# Mutational analysis of an antibody Fv designed against a Bacillaceae thioredoxin

Target, the thiol reductase thioredoxin from Bacillaceae: MSKQLIKLYQPACNPCTMVSNFLNDQGIEHNSIDVTENPDVAAQYGIMSTPVTILLDEGVEIQRSNGFNPPELEEMVEKLKS

Starting Fv: VH: QVQLQESGPGLVKPSETLSLTCTVSGFSVSYSNVHWVRQAPGKGLEWLGVIDYRGTTNYNTPFTSRLTISVDTSKNQFSLKLSSVTAADTAVYYCARAEFGYFDHWGQGTLVTVSS VL: EIVLTQSPDFQSVTPKEKVTITCRASQSEYGLLHWYQQKPDQSPKLLIKHISVLLSGIPSRFSGSGSGTDFTLTINSLEAEDAATYYCQQGFNKPTTFGQGTKLEIK

Predicted complex (target, then binder):
Amino acid sequence: MSKQLIKLYQPACNPCTMVSNFLNDQGIEHNSIDVTENPDVAAQYGIMSTPVTILLDEGVEIQRSNGFNPPELEEMVEKLKS
Amino acid sequence: QVQLQESGPGLVKPSETLSLTCTVSGFSVSYSNVHWVRQAPGKGLEWLGVIDYRGTTNYNTPFTSRLTISVDTSKNQFSLKLSSVTAADTAVYYCARAEFGYFDHWGQGTLVTVSS
Amino acid sequence: EIVLTQSPDFQSVTPKEKVTITCRASQSEYGLLHWYQQKPDQSPKLLIKHISVLLSGIPSRFSGSGSGTDFTLTINSLEAEDAATYYCQQGFNKPTTFGQGTKLEIK
């Protein structure tokens, strides 16, 4: 069973940087996807704004967090580690 | 379970180096940030610095010239050295694990008195 | 550096009363403000993380609230064992900083 985090972001986005800093401070690997260069991925997940952090389980979305939301991000990290 | 325990000399002479060890258990040293915080008698909490999971240190500004924090992952130990101490460095010294920017586990603290 | 200023510095309170402690940050906090209780001769104990999330084992009489620069710790019905010093803390921006502390005593 493989869980992973992805972060959908855009350049010059302060909350996007805050999510990365939060996850990196915990040593949590995540894939960062620039939606301005990957519009098909943004469409696939139906996102309206950035950042959006998505927890995938075997490629299937099981949770998402919009913006910079530390309690939601912590919950997602705990699930990632289980 | 998660435990941190400070150890070292309780008495240090002025101008010498204060040296403390924090022995940890119950968590992975490779994925944790360990901080040092001190508290002078009757005073508030003062953050000294951190060594992060990458081995990178960040020290509070007043201590940048005197403070060294290090880790020995094979021994599950973190170390604090504070050089050129004065009576103003008399305090209870804590090591603490940070998770998500908050300190969820603290050592019991060890009093270090700087006196001739 | 983010400065955290607590109010009051000291408060003498009667059991069963509601107690409110405030913490004001010099810059906006994005949910990264935490509260600690410290009893005499003990290590600090984390009560509330991320503004309002109670740690397991913390009595429900404790609550946290706030946003932006203004944050509050509330004890809804004070118990004698709540006599302690309380600190707010931010840990996202380095250097990590604490408020100066608020000491609660029982009348």

Residues were numbered sequentially along each chain, not by an antibody scheme. Binder residues are labelled heavy or light, and all others belong to the target.

The site was largely helical. It combined a hydrophobic patch (M18, F22, F68, P70, P71 and V77) with polar residues that included D25, Q26 and E74. In the starting complex, the light chain loops and heavy F100 covered the patch, while heavy Y102, light K49 and light H50 converged on E74.

All structures and changes in binding described here were computed, and none was measured. Each variant was compared with the template, meaning the best design up to that point, and its mutations were carried forward only where stated.

## 1. Light H50->L

Light H50, in CDR-L2, lay against P70 and P71 and formed a hydrogen bond to E74. With light H50->L, the predicted affinity for the target fell. The variant could not be placed reliably on the target. Leucine is suited to packing against prolines but cannot hydrogen-bond to a carboxylate, which may account for the loss.

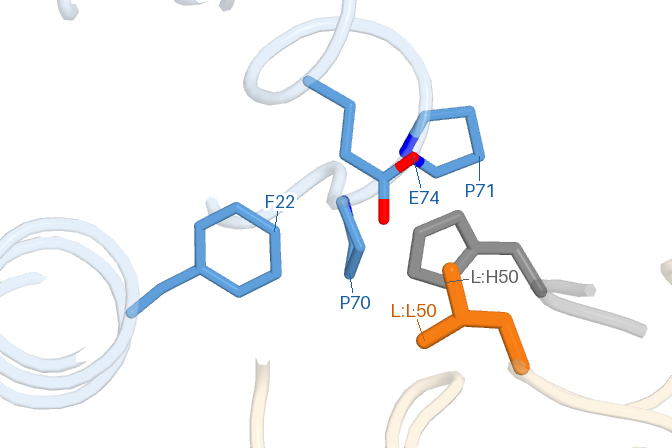
Light H50->L near F22, P70, P71 and E74, with the old side chain in gray, the new one in orange and target residues in blue. Only one of the repeated predictions is pictured each time, with dashes for its possible hydrogen bonds; the text goes by what most predictions agree on, which may be fewer bonds.

## 2. Heavy F100->L / light Y30->H

Heavy F100, in CDR-H3, contacted F22, Q26, E74 and V77, and light Y30, in CDR-L1, rested on M18 and F68. With heavy F100->L / light Y30->H, the prediction was that the binder may well bind less avidly. No dependable pose emerged. A smaller side chain at heavy 100 plausibly covered less of the patch, although the two mutations were not separated.

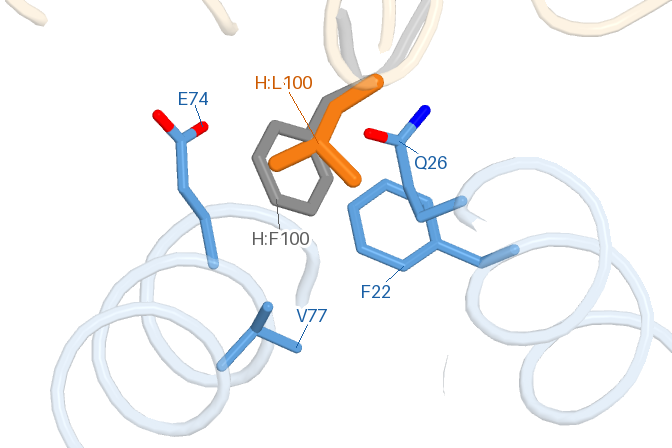
Heavy F100->L, laid onto the template's pose, with F22, Q26, E74 and V77.

## 3. Heavy G101->I / light Y30->P

Heavy G101, in CDR-H3, only grazed Q26, whereas light Y30 lay on M18 and F68. Placed in the template, heavy G101->I / light Y30->P seemed unfavorable to predicted binding. The binding geometry became uncertain. A branched residue in place of glycine could have strained CDR-H3 between two contacting aromatics, but this pair alone could not assign the loss.

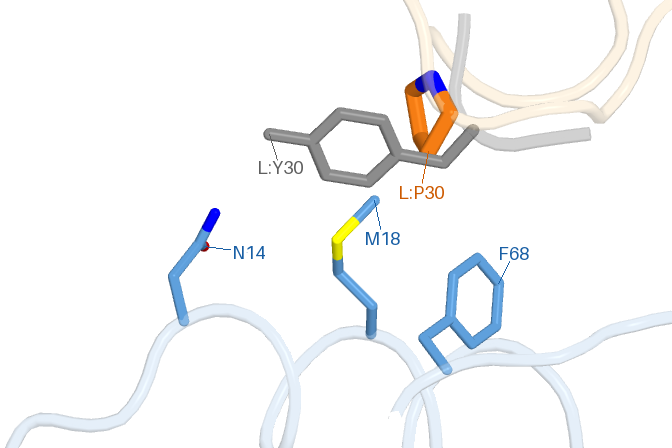
Light Y30->P, superimposed on the template's pose, with N14, M18 and F68.

## 4. Heavy N33->S

Heavy N33, in CDR-H1, made marginal contact with D25. Introducing heavy N33->S kept the computed affinity about the same. Serine had no persistent target contact, and in this template there was probably little to lose by shortening the side chain.

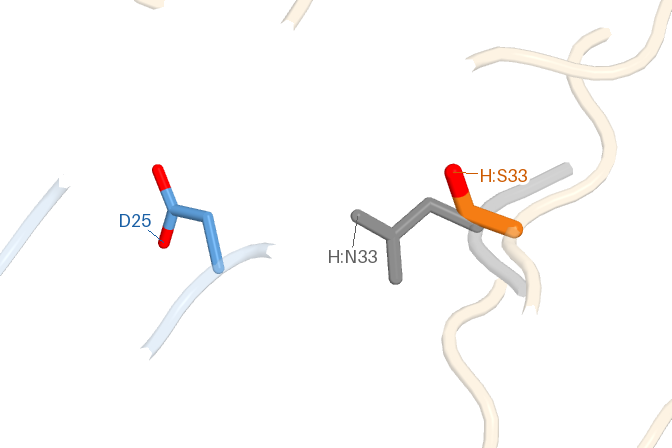
Heavy N33->S beside D25.

## 5. Light L32->K / light F92->L

Light L32, in CDR-L1, sat against F22, F68 and P70, and light F92, in CDR-L3, against M18, N21 and F68. In the light L32->K / light F92->L variant, the modelled interaction was weakened. The new contacts could not be established. Either a charge on the hydrophobic patch or the loss of an aromatic ring could have been responsible.

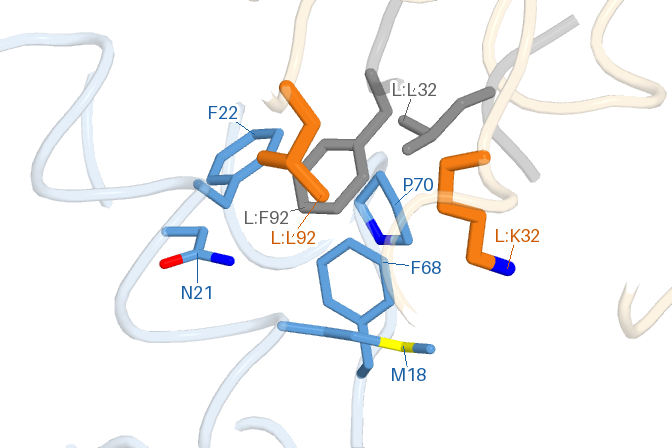
Light L32->K / light F92->L with M18, N21, F22, F68 and P70.

## 6. Light G31->Y / light K49->Q

Light G31, in CDR-L1, brushed P70, and the framework residue light K49 formed a salt bridge with E74. With light G31->Y / light K49->Q, the predicted affinity dropped. No trustworthy arrangement of the complex was obtained. Neutral glutamine could not have kept the salt bridge, and tyrosine may have crowded the loop, so both were possible causes.

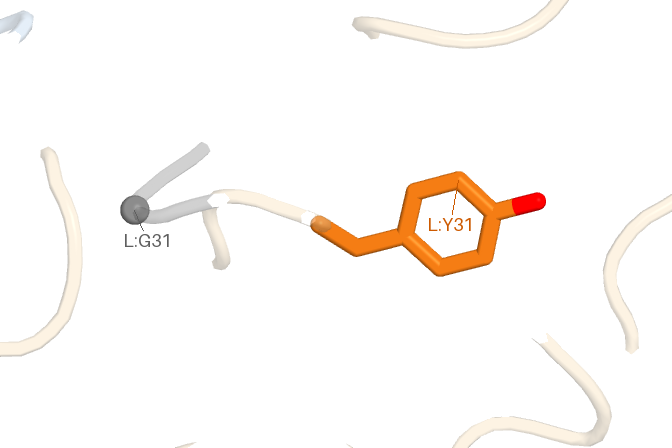
Light G31->Y, laid onto the template's pose, with no target residue near enough to draw.

## 7. Heavy Y102->D

Heavy Y102, in CDR-H3, both packed against E74 and hydrogen-bonded to it. With heavy Y102->D, the computed affinity declined. The pose was left unresolved, but the chemistry suggested a reason: aspartate removed the ring and the hydrogen-bond donor, and put a negative charge where E74 had been bound.

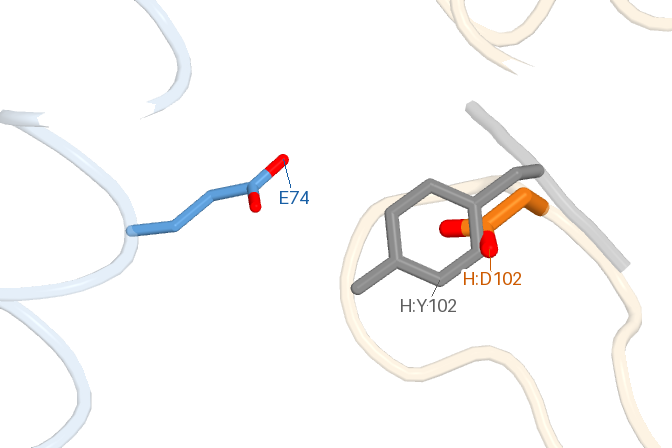
Heavy Y102->D beside E74.

## 8. Heavy Y53->R / light G31->M

Heavy Y53, in CDR-H2, rested on G27, and light G31 scarcely reached P70. With heavy Y53->R / light G31->M, the modelling indicated that the binder may well hold the target less avidly. Its placement was too uncertain to define contacts. Loss of the flat ring against G27, added bulk in CDR-L1, or both could have contributed.

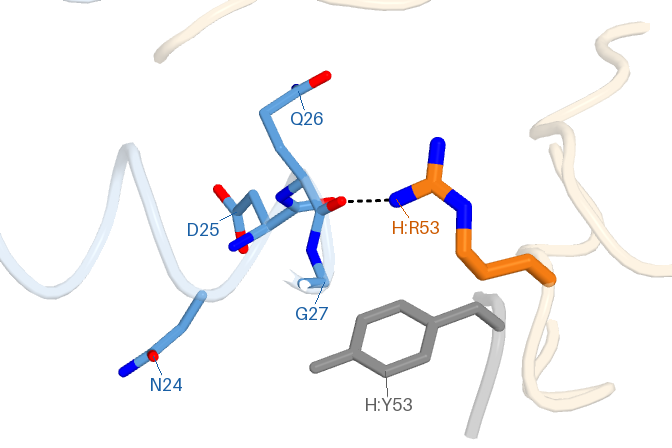
Heavy Y53->R with N24, D25, Q26 and G27.

## 9. Light T96->V

Light T96, in CDR-L3, had no sustained contact with the target. In the template, light T96->V appeared strongly favorable to predicted binding, and this variant became the new template.

Valine made no lasting target contact either. Elsewhere, light H50 gained packing against F22, while heavy E99 came close to the similarly charged E74. These changes did not readily explain so large a gain. Exchanging a hydroxyl for a methyl group may have improved the internal packing that supports the binding loops.

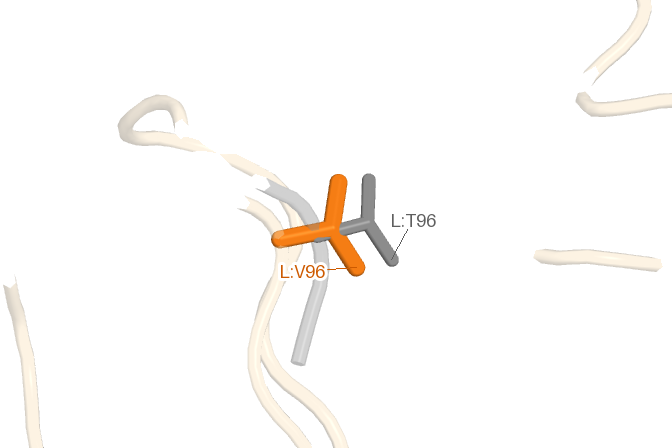
Light T96->V, with no target residue close enough to show.

## 10. Light G31->D / light K49->H

Light G31 lay at the edge of contact with P70, and light K49 was paired with E74. If the binder took on light G31->D / light K49->H, its engagement was expected to be severely impaired. No reliable pose was found. Histidine, being mostly neutral, was probably a poor replacement in the salt bridge, and aspartate may have been ill suited to the neighborhood of P70.

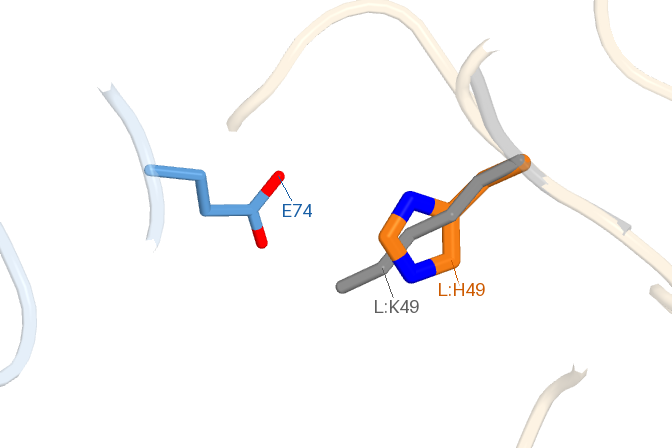
Light K49->H, overlaid on the template's pose, with E74.

## 11. Heavy E99->R / light Y30->P

Heavy E99, in CDR-H3, held its negative charge near E74, and light Y30 contacted M18 and F68. In the heavy E99->R / light Y30->P variant, the predicted interaction was greatly strengthened, and both mutations entered the template.

Arginine packed against Q26 and formed salt bridges with E74 and E78, although it also approached the positive K81. Proline kept the contacts with M18 and F68, and heavy Y53 gained packing against D25. Relief of charge repulsion was a plausible explanation, but neither mutation was tested alone. The tolerance of proline here pointed to heavy G101->I as the likelier liability in variant 3.

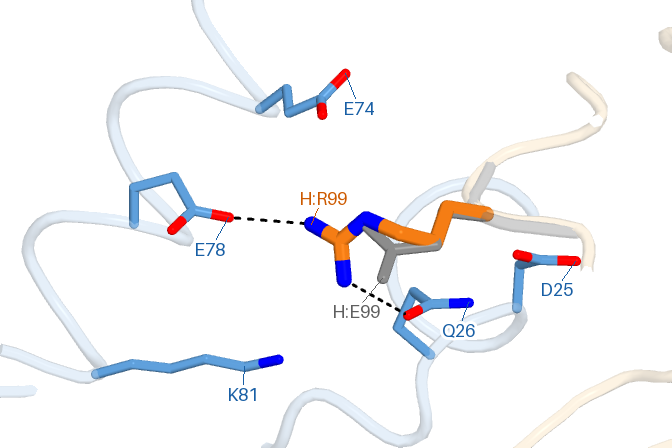
Heavy E99->R with D25, Q26, E74, E78 and K81.

## 12. Heavy Y31->K / light E29->V

Neither heavy Y31, in CDR-H1, nor light E29, in CDR-L1, touched the target consistently. Introducing heavy Y31->K / light E29->V raised the predicted affinity, and both were carried forward. The new residues also lacked steady contacts, leaving the gain without a direct explanation. Both mutations made the binder more positive, which may have suited a site containing D25, E74 and E78.

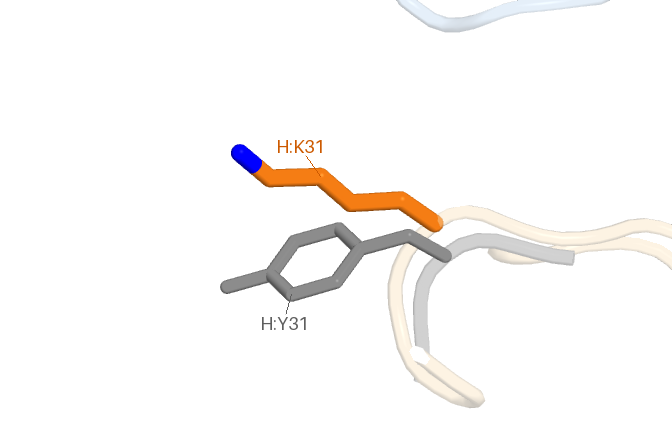
Heavy Y31->K, with no target residue within drawing range.

## 13. Heavy N33->S / heavy F100->R

In this template, heavy N33 hydrogen-bonded to the side chain and backbone of D25. Heavy F100 contacted F22, Q26, E74 and V77 and made a backbone hydrogen bond to D25. With heavy N33->S / heavy F100->R, the computed affinity fell sharply.

The complex could not be modelled with confidence. Arginine was probably a poor match for F22 and V77. Serine, although harmless in variant 4, now replaced a hydrogen-bonding residue and may have added to the cost.

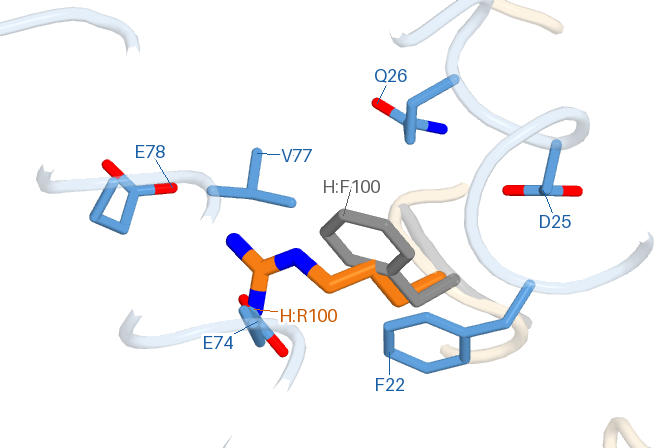
Heavy F100->R, laid onto the template's pose, with F22, D25, Q26, E74, V77 and E78.

## 14. Heavy R99->E / light F92->W

Heavy R99 lay against Q26 and bridged to E74 and E78, near K81, while light F92 rested on M18. With heavy R99->E / light F92->W, the calculations suggested that the binder may well bind less avidly.

Glutamate again sat close to E74, and tryptophan reached both M18 and F68. Heavy N33 lost its hydrogen bond to the D25 side chain, and light L32 its packing against F68. Renewed repulsion was a likely contributor, although the larger ring may also have displaced its neighbors.

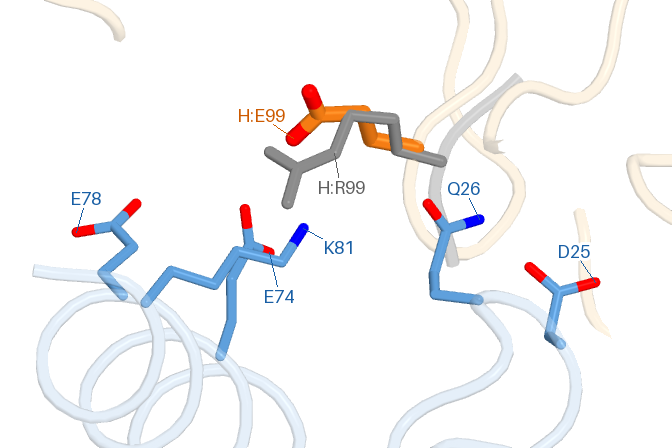
Heavy R99->E with D25, Q26, E74, E78 and K81.

## 15. Heavy R99->H

Heavy R99, with its Q26 contact and its salt bridges to E74 and E78, was here mutated alone. Placed in the template, heavy R99->H seemed inconsequential for predicted binding, and arginine was retained.

Histidine hydrogen-bonded to Q26, giving up both the salt bridges and the like-charge approach to K81. These effects may have offset one another. The result suggested that avoiding an acid at heavy 99 mattered more than forming salt bridges.

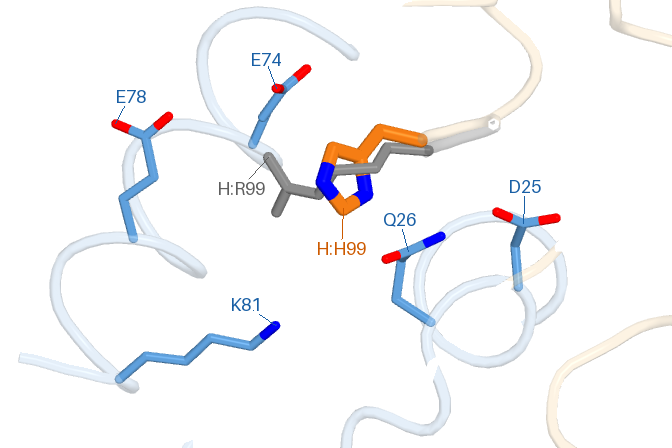
Heavy R99->H with D25, Q26, E74, E78 and K81.

## 16. Heavy Y53->R / light L32->Y

Heavy Y53 lay over D25 and G27 and hydrogen-bonded to the backbone of N24, while light L32 contacted F22, F68 and P70. Introducing heavy Y53->R / light L32->Y greatly lowered the predicted affinity. No well-defined pose resulted. Tyrosine may have been too large for the space leucine filled, and arginine may have failed to reproduce the ring's packing. As in variant 8, heavy Y53->R could not be judged apart from its partner.

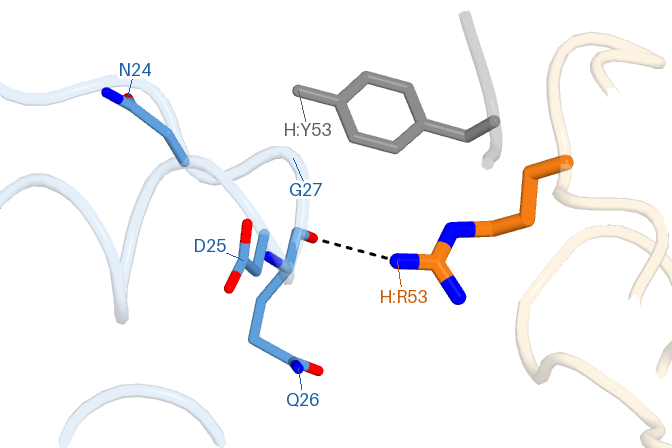
Heavy Y53->R near N24, D25, Q26 and G27.

## 17. Heavy A98->L / light G31->I

Heavy A98, in CDR-H3, made only glancing contact with Q26, as did light G31 with P70. If the binder took on heavy A98->L / light G31->I, its engagement was predicted to be greatly impaired.

Leucine found no steady partner, whereas isoleucine packed against P70 and P71 and heavy F100 gained a backbone hydrogen bond to Q26. However, heavy N33 lost its bond to the D25 side chain, heavy Y53 its packing against D25, and heavy R99 its packing against Q26. Added bulk at one or both positions probably shifted the heavy chain loops.

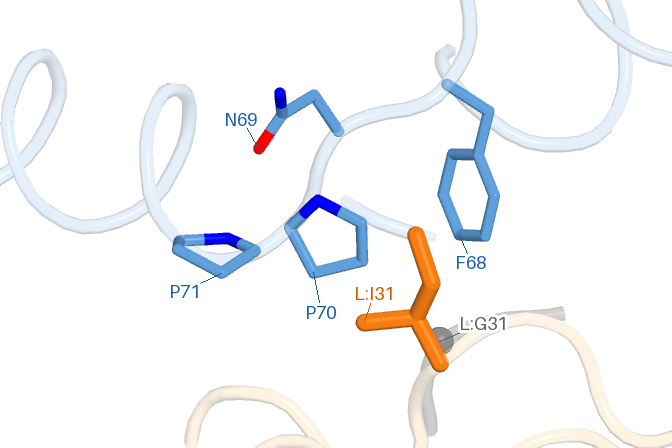
Light G31->I with F68, N69, P70 and P71.

## 18. Heavy A98->Y

Heavy A98, which just reached Q26, was the only residue changed. In the heavy A98->Y variant, the modelled interaction was weakened.

Tyrosine skimmed D25, light K94 gained a salt bridge to D25, and heavy F100 again gained a backbone hydrogen bond to Q26. Heavy N33, heavy Y53 and heavy R99 lost the same contacts as in variant 17. This recurrence suggested that bulk at heavy 98 disturbed the fit around D25 and Q26 at a cost that the new contacts did not repay.

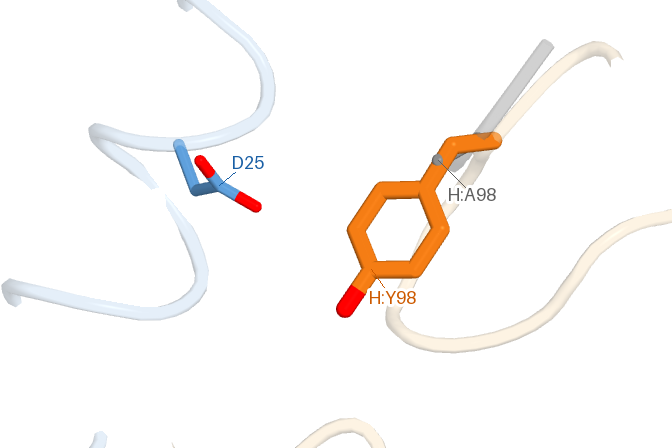
Heavy A98->Y beside D25.

## The resulting design and the preferences of the site

The best design was variant 12, which carried heavy Y31->K / heavy E99->R / light E29->V / light Y30->P / light T96->V. It was predicted to bind far better than the starting Fv, and its interface was modelled with confidence.

Final Fv: VH: QVQLQESGPGLVKPSETLSLTCTVSGFSVSKSNVHWVRQAPGKGLEWLGVIDYRGTTNYNTPFTSRLTISVDTSKNQFSLKLSSVTAADTAVYYCARARFGYFDHWGQGTLVTVSS VL: EIVLTQSPDFQSVTPKEKVTITCRASQSVPGLLHWYQQKPDQSPKLLIKHISVLLSGIPSRFSGSGSGTDFTLTINSLEAEDAATYYCQQGFNKPVTFGQGTKLEIK

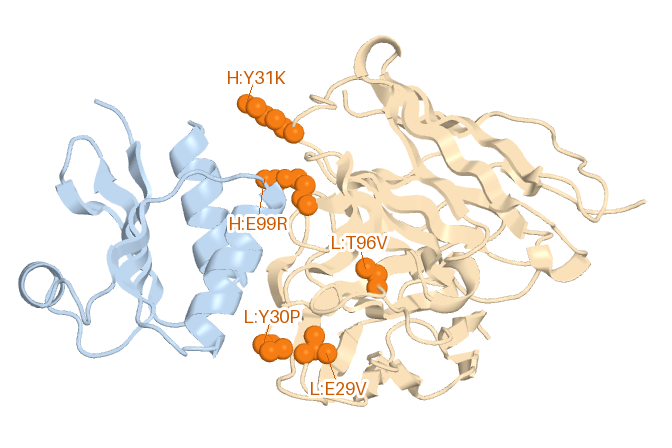
The final complex, with the target in pale blue, the binder in pale orange and the side chains that differ from the start as orange spheres.

The predictions favored nonpolar cover for the hydrophobic patch: phenylalanine at heavy 100 against F22 and V77, leucine at light 32 against F22, F68 and P70, and light P30 and light F92 on M18. Around E74 they favored hydrogen-bond donors and positive charge, supplied by heavy Y102, light H50 and light K49, with either arginine or histidine at heavy 99. Heavy N33 and heavy Y53 provided an amide and a polar aromatic ring for the stretch from N24 to G27. Away from direct contact, valine was preferred to threonine at light 96, and heavy K31 and light V29 were favored as a pair.

The predictions disfavored acids near E74 and bulk at heavy 98. Variants that placed charge on the hydrophobic patch or replaced the glycines at heavy 101 and light 31 also fared worse, although these changes always came with a second mutation. Overall, the computed preference was for a binder that covered the patch, complemented E74 and kept small residues where its loops lay close to the target.